Researcher: The target is a contact-dependent growth inhibition system immunity protein from an unclassified Jatrophihabitans.

Target sequence: MKDFKALENLLAGYLHEDWRDEYESAWSAIRDFALSEPTHAPALGAEVHDLLERFSDEDDAVVAQFLTSDLGLGYAAEADGWGSYREWLLAVADQVDELLRGQPPEPPDRPRSGSAQV

Starting binder: PEEELIELFFQFLEELEESEDEEEALKRAQEALEKFKRRAKRNGGYDDPLAKRMIRILYFFIYKFKQRIKEKKK

Predicted complex (target, then binder):
Amino acid sequence: MKDFKALENLLAGYLHEDWRDEYESAWSAIRDFALSEPTHAPALGAEVHDLLERFSDEDDAVVAQFLTSDLGLGYAAEADGWGSYREWLLAVADQVDELLRGQPPEPPDRPRSGSAQV
Amino acid sequence: PEEELIELFFQFLEELEESEDEEEALKRAQEALEKFKRRAKRNGGYDDPLAKRMIRILYFFIYKFKQRIKEKKK
């Protein structure tokens, strides 16, 4: 019901059940999304936070089922050692935001490994 | 050339959307997906952005079409 269009685009379009046919890692799929979807990628971080706020009182299994059943996720975060889909989603949002903030007309020379709050 | 392929591709998707035989339409969408995967693979998987774009659109289309079929079985 709630519009999670950017998340649905990432999950059903890039991290679908056959994602390994197209990508070597989940991170390469996420990077491709961030670089290939200029309309959707800027909204992803806000959508992750909206989703997690909506499910703030639910078990992680409820979040995982929403992602797979309603948004088309085929990727299994626990297979990569994530402790929860919440932790995975937050990492995805951070990575996409970092990629977008690090894409001026000339890329920055030095990546920072801290959180960038801006 | 690429413009014609794009037009034919979306025309194809529109025809599937309107099909009354939804199981056959899903099968045709999946066959098209495999065709574009072969095309991308034949080029070594790089520098074929049109094939990659159509693969992503087809995965999303198939996902939505499967949901549509599920809803009708209620």

Modeller: All structures here, and all verdicts on whether binding rises, falls or holds, are computed rather than measured.

Researcher: Is K37F+R56K+Y63F predicted to be an improvement or a regression?

Modeller: A regression, and the mutant cannot be placed reliably on the target. Originally, binder Lys37 and Arg56 form salt bridges with target Asp21 and Asp32, while binder Tyr63 hydrogen-bonds to target Glu8 and the Asp70 backbone. Phenylalanine offers neither charge nor hydroxyl, but no single swap can be blamed.

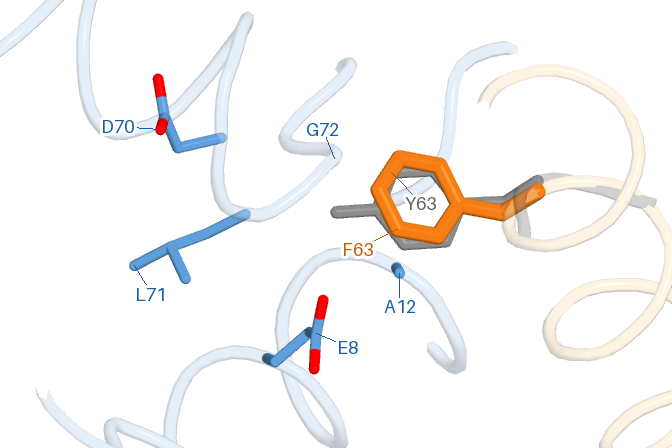
Y63F on the earlier design's pose near target Glu8, Ala12 and Asp70, with the old side chain gray, the new one orange and target residues blue. Only one of the repeated predictions is pictured each time, with dashes for its possible hydrogen bonds; the text goes by what most predictions agree on, which may be fewer bonds.

Researcher: What does F60L do to predicted affinity?

Modeller: Nothing meaningful, so it is not kept. Binder Phe60 rests against target Glu8 and Ala12, and the smaller leucine retains only Ala12. Binder Tyr63 loses its hydrogen bond to Glu8, while binder Gln67 gains one to the target's Ser69 backbone. The ring seems dispensable.

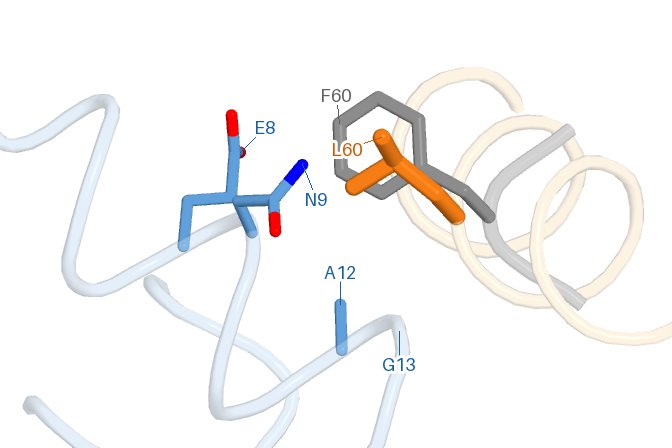
F60L beside target Glu8, Asn9, Ala12 and Gly13.

Researcher: How does modelled binding shift, if at all, with Y63N?

Modeller: Downward, with no dependable binding position. Besides hydrogen bonding, binder Tyr63 lies against target Glu8, Ala12, Leu71 and Gly72. Asparagine covers much less surface, which this design apparently cannot afford.

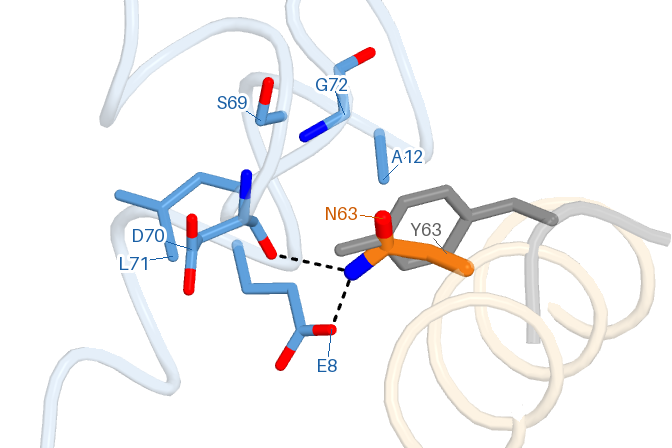
Y63N near target Glu8, Ala12, Asp70 and Leu71.

Researcher: With K37R+R56F+Y63L, would predicted binding get stronger?

Modeller: No, it would weaken, and the placement becomes uncertain. Arginine preserves the charge at binder position 37, but phenylalanine cannot pair with target Asp32, and leucine lacks tyrosine's hydrogen-bonding group. Either loss could matter.

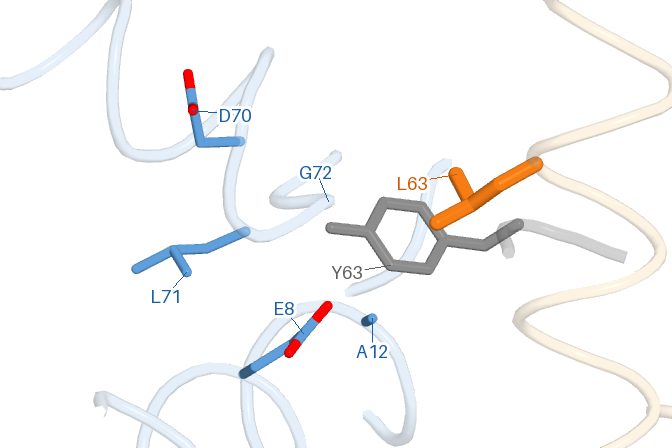
Y63L near target Glu8, Ala12, Leu71 and Gly72.

Researcher: Is Y63R expected to leave binding unaffected?

Modeller: No, predicted binding drops, without a trustworthy model of the complex. Arginine might seem suited to target Glu8 and Asp70, but its flexible chain may substitute poorly for a ring resting on target Ala12 and Leu71.

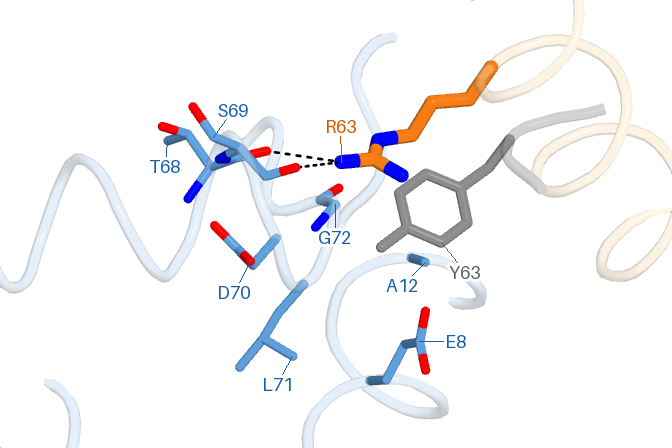
Y63R near target Glu8, Ala12, Asp70 and Leu71.

Researcher: Is Y59G predicted to bind less well than the starting design?

Modeller: Yes, less well, and where it sits is unclear. Binder Tyr59 leans on His16 and Asp18 in a target loop. Glycine removes that surface and may also loosen the binder's third helix.

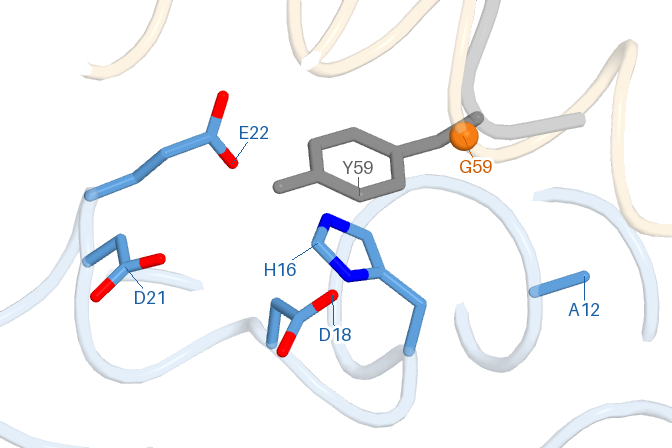
Y59G near target His16, Asp18 and Glu22.

Researcher: Is R56V+F60Y+Y63V a step forward or back in predicted binding?

Modeller: Back, with no settled arrangement. Valine cannot reproduce binder Arg56's hydrogen bond to target Tyr14 or salt bridge to Asp32, nor span binder Tyr63's patch. Valine also favors helices poorly. The effect of F60Y cannot be separated out.

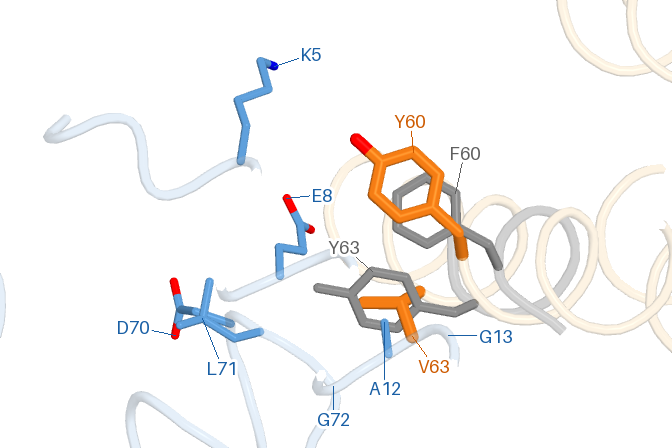
Y63V and F60Y near target Glu8, Ala12, Gly13 and Leu71.

Researcher: What does I57K do to computed affinity?

Modeller: It raises it, making this mutant the current lead. Binder Ile57, on the third helix, has no lasting contact with the target, whereas lysine forms a salt bridge with target Glu37. The gain probably comes from reaching an unused acidic partner.

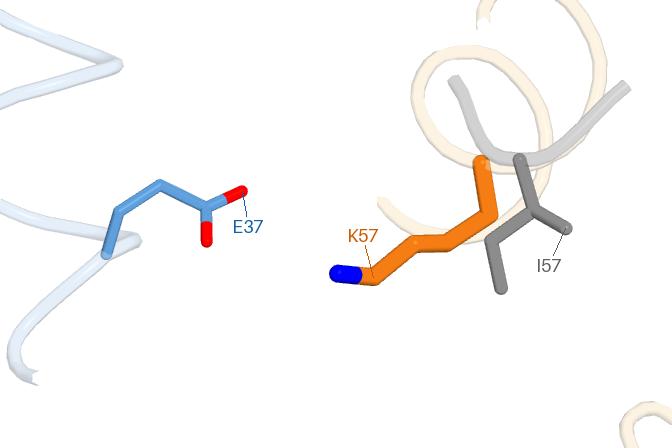
I57K beside target Glu37.

Researcher: Which way does predicted binding move with Y59E+F60K+Y63R?

Modeller: Sharply downward from the current lead, with no credible placement. The binder's aromatic rings, which cover target His16, Asp18, Asn9, Ala12 and Leu71, all give way to charges. Lost packing is a likely cause, and the new glutamate may repel target Asp18.

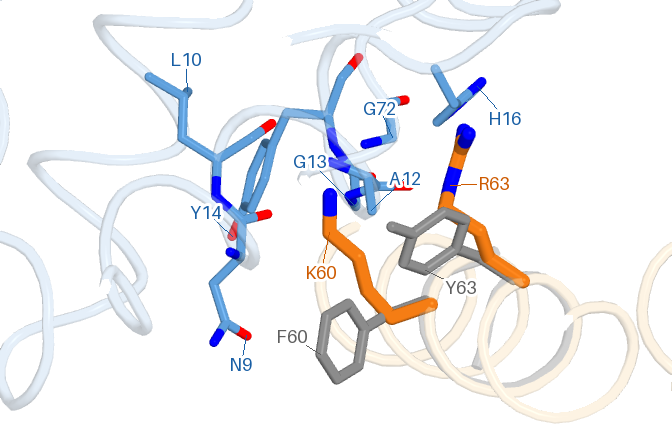
Y63R and F60K on the earlier design's pose, near target Asn9, Ala12, Gly13 and Gly72.

Researcher: Would K37H+I55H+Y59H strengthen modelled binding?

Modeller: No, it would weaken greatly, leaving the binder's position unresolved. In the current lead, binder Lys37 pairs with target Asp21, binder Ile55 contacts target Glu22, and binder Tyr59 covers target His16 and Asp18. Histidine is mostly neutral and fairly polar, so it may replace neither the charge nor the packing.

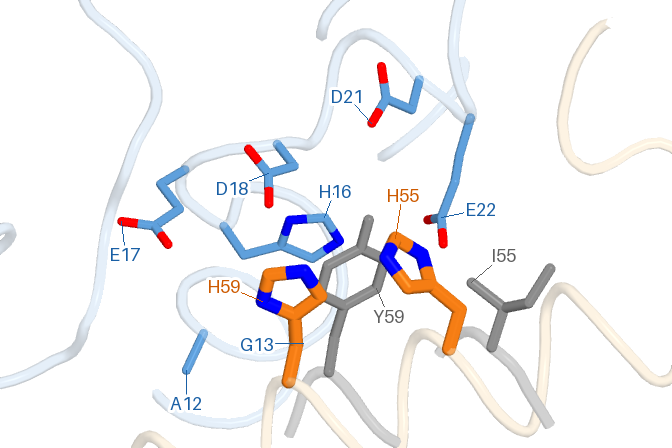
Y59H and I55H near target His16, Asp18, Asp21 and Glu22.

Researcher: Is it true that A40K+Y63N+K64I leaves predicted binding unchanged?

Modeller: No, it rises, and this becomes the current lead. On the second helix, binder Lys40 forms a salt bridge with target Glu22, where alanine had no stable contact. Binder Asn63 gives up target Leu71 and Gly72, but touches Ala12 and hydrogen-bonds to Glu8 and the Asp70 backbone. Binder Ile64 only grazes target Lys5 and Glu8, losing lysine's salt bridge to the latter.

Elsewhere, binder Lys37 switches from target Asp21 to Asp18, and binder Gln67 engages target Ser69 and Asp70. Y63N alone lowers predicted binding in the starting design, so its acceptability seems to depend on the accompanying swaps.

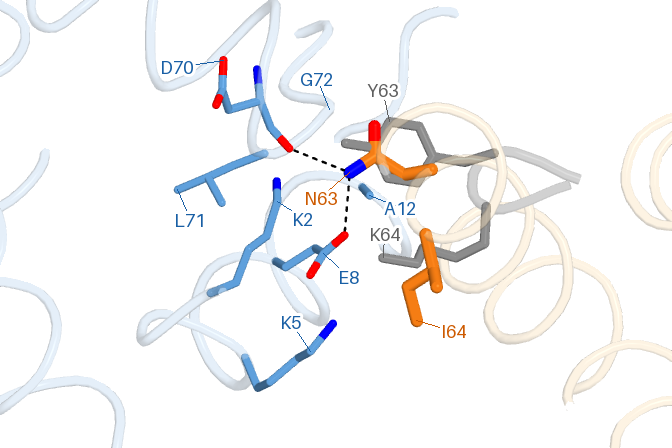
Y63N and K64I near target Lys5, Glu8, Ala12 and Asp70.

Researcher: Is K37R+K40I+F60M expected to bind less well than the current lead?

Modeller: Yes, less well. Binder Arg37 pairs with target Asp18 and Asp21, and binder Met60 extends beyond target Glu8 and Asn9 to Ala12 and Gly13. However, binder Ile40 lets go of target Glu22, and binder Lys57 of target Glu37. Those losses may outweigh the gains, which include a salt bridge from binder Lys41 to target Asp21.

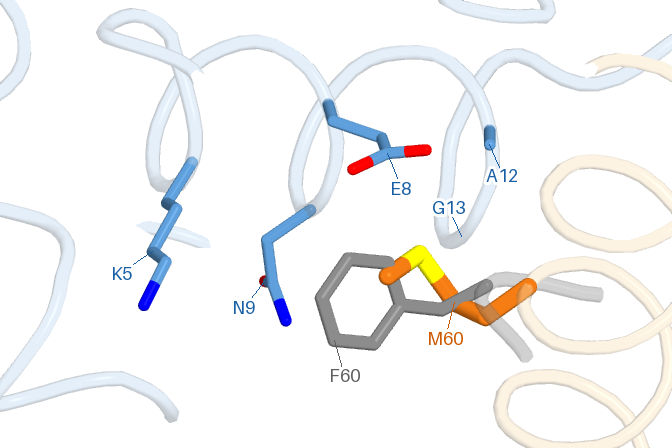
F60M beside target Glu8, Asn9, Ala12 and Gly13.

Researcher: Do the predictions make K37Q+Y59F+N63E an improvement or a regression?

Modeller: A large regression, with no convincing docked arrangement. The binder loses Lys37's charge and Tyr59's hydroxyl, both of which engage target Asp18. Its new Glu63 would also face target Glu8 and Asp70, so repulsion may contribute.

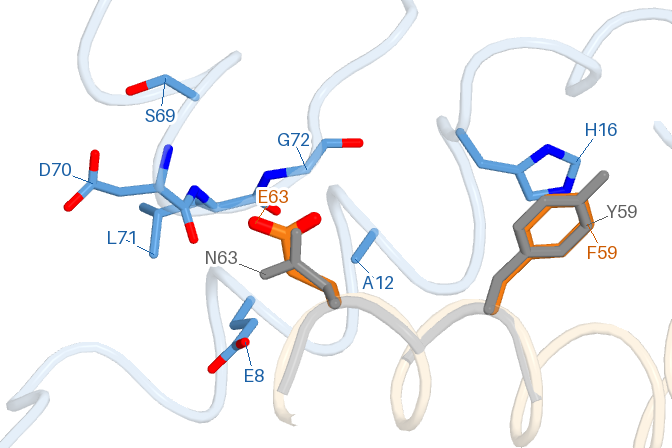
N63E and Y59F on the earlier design's pose, near target Glu8, His16 and Asp70.

Researcher: What does F60L do to the current lead's predicted affinity?

Modeller: Affinity holds steady, and the binder keeps Phe60. Leucine meets the same target residues, Glu8 and Asn9, while binder Lys52 picks up target Tyr23. Again, a bulky nonpolar side chain seems sufficient here.

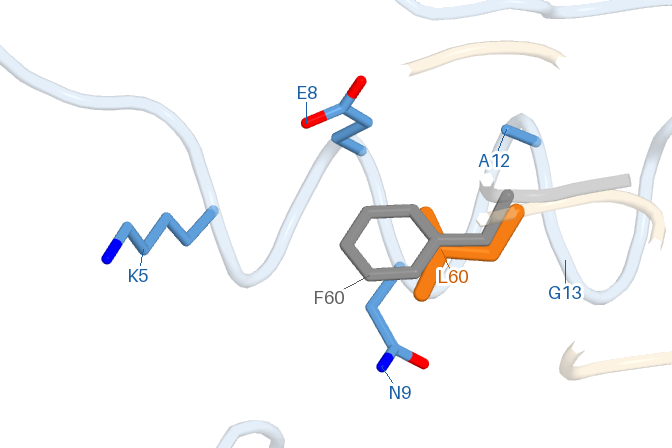
F60L against target Glu8, Asn9 and Ala12.

Researcher: How does computed binding shift with Q67L?

Modeller: It shifts downward. Binder Gln67 hydrogen-bonds to the backbone of target Ser69 and Asp70, whereas leucine merely brushes that stretch. The binder repositions: its Lys37 returns from target Asp18 to Asp21, and its Tyr59 and Asn63 lose their hydrogen bonds to target Asp18 and Glu8. The amide probably helps hold the helix in place.

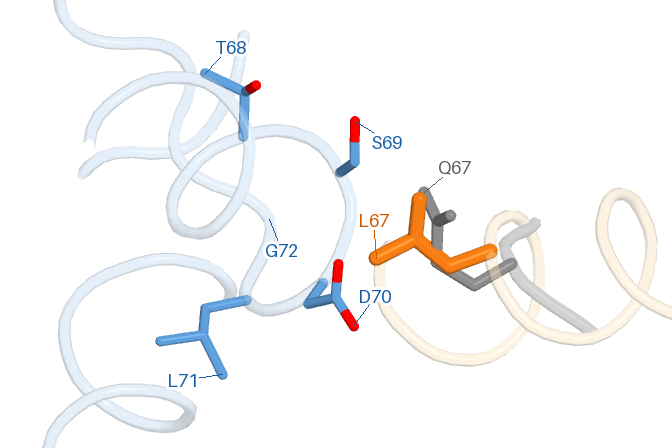
Q67L near target Ser69, Asp70 and Leu71, with the old binder laid onto the new pose.

Researcher: If the binder carried A25S+R56S+K72A, would predicted binding get stronger?

Modeller: Yes, and this mutant is now the current lead. Binder Ser56 hydrogen-bonds to the target's Gly13 backbone, replacing arginine's contacts with Tyr14 and Asp32. Binder Lys52 settles against target Glu22 and Tyr23. Binder positions 25 and 72 have no persistent target contact before or after. A small residue at 56 may allow a closer fit, but its share of the gain is unknown.

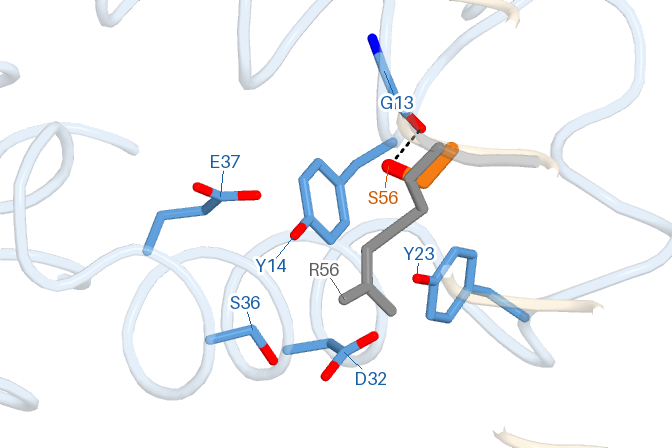
R56S near target Gly13, Tyr14 and Asp32.

Researcher: Would E24G+R53Y+Q67N leave modelled binding unaffected?

Modeller: Yes, essentially, so the current lead stays. Binder position 24 makes no regular target contact, and 53 only skims the surface around target Ser36 with either side chain. Binder Asn67 keeps the hydrogen bond to the target's Asp70 backbone but loses Ser69. A new bond from binder Lys57 to target Asn9 may help compensate.

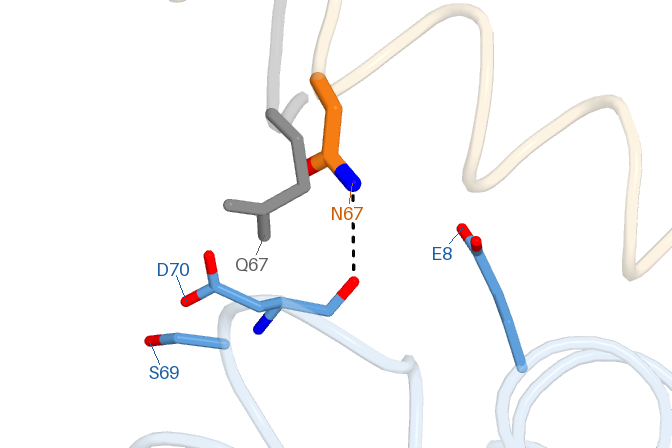
Q67N near target Glu8, Ser69 and Asp70.

Researcher: Is R53P+N63P+I64E predicted to bind less well than the current lead?

Modeller: Yes, far less well, and no reliable complex emerges. Prolines probably disrupt the binder's third helix, which carries most of the interface. Binder Asn63's hydrogen bonds to target Glu8 and Asp70 cannot be made by proline, and binder Glu64 may repel Glu8.

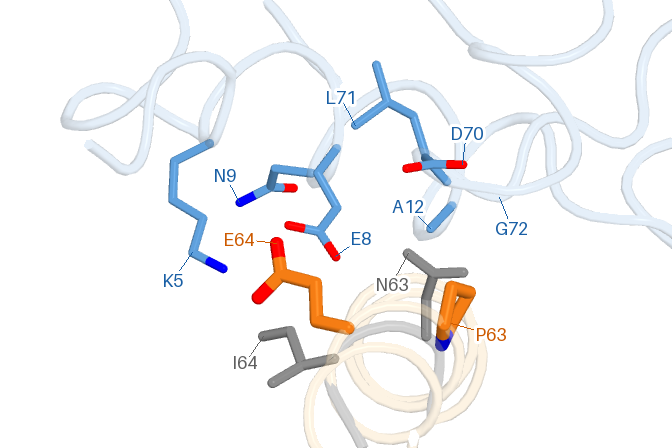
N63P and I64E on the earlier design's pose, near target Lys5, Glu8 and Asp70.

Researcher: For predicted binding, is K52I+S56N+F60M better or worse?

Modeller: Far worse. Binder Ile52 still touches target Glu22, but loses lysine's hydrogen bond to that residue's backbone and its contact with Tyr23. Binder Asn56 trades the bond to the target's Gly13 backbone for bonds to His16 and Tyr23. Binder Met60 retains target Asn9 but not Glu8. The lost backbone bonds may matter, though the contacts do not fully explain so large a drop.

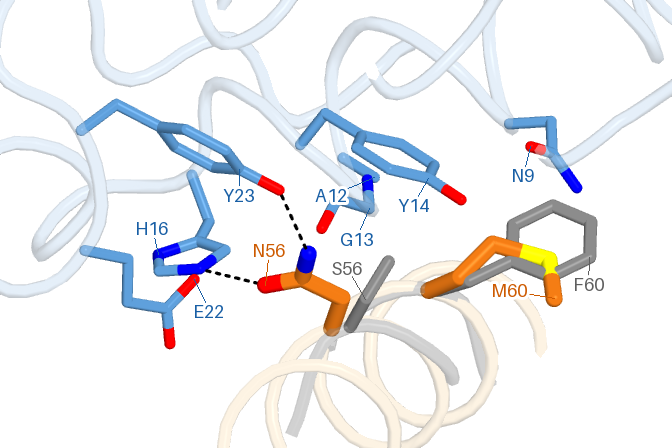
F60M and S56N near target Asn9, Gly13, His16 and Tyr23.

Researcher: Which design is best overall?

Modeller: The one carrying A25S+A40K+R56S+I57K+Y63N+K64I+K72A. It is predicted to bind far better than the starting design, with a confidently modelled interface.

Final binder: PEEELIELFFQFLEELEESEDEEESLKRAQEALEKFKRRKKRNGGYDDPLAKRMISKLYFFINIFKQRIKEAKK

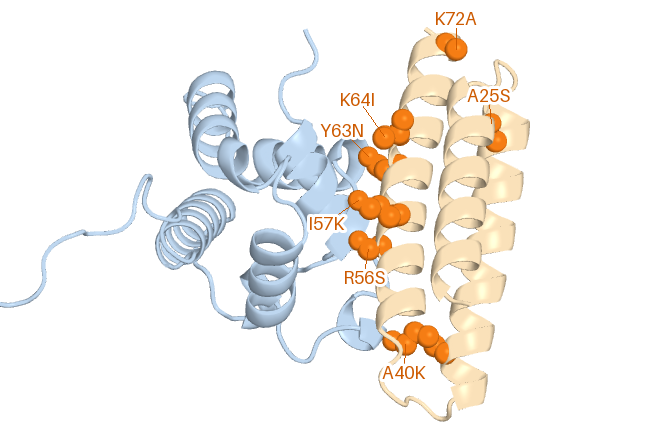
The whole final complex, with the target pale blue, the binder pale orange and side chains that differ from the start as orange spheres.

Researcher: What does this target want from a binder?

Modeller: The predictions favor positive charges around its acidic surface: binder Lys37, Lys40, Lys57 and Lys70 pair with target Asp18, Glu22, Glu37 and Asp70, respectively. Of these, only Lys57's benefit is shown in isolation. They also favor hydrogen bonds to the target's backbone, from binder Lys52 to Glu22, Ser56 to Gly13, and Asn63 and Gln67 to the Ser69–Asp70 stretch.

On the binder's third helix, they favor tyrosine at 59 against target His16 and Asp18, phenylalanine or leucine at 60, and an amide at 67. Position 63 depends on context, with tyrosine preferred initially and asparagine accommodated alongside other swaps. They disfavor glycine at 59, arginine at 63 and leucine at 67. Combined swaps also suggest avoiding prolines in this helix, acidic residues facing target Glu8 or Asp18, and replacing the aromatic cluster with charges.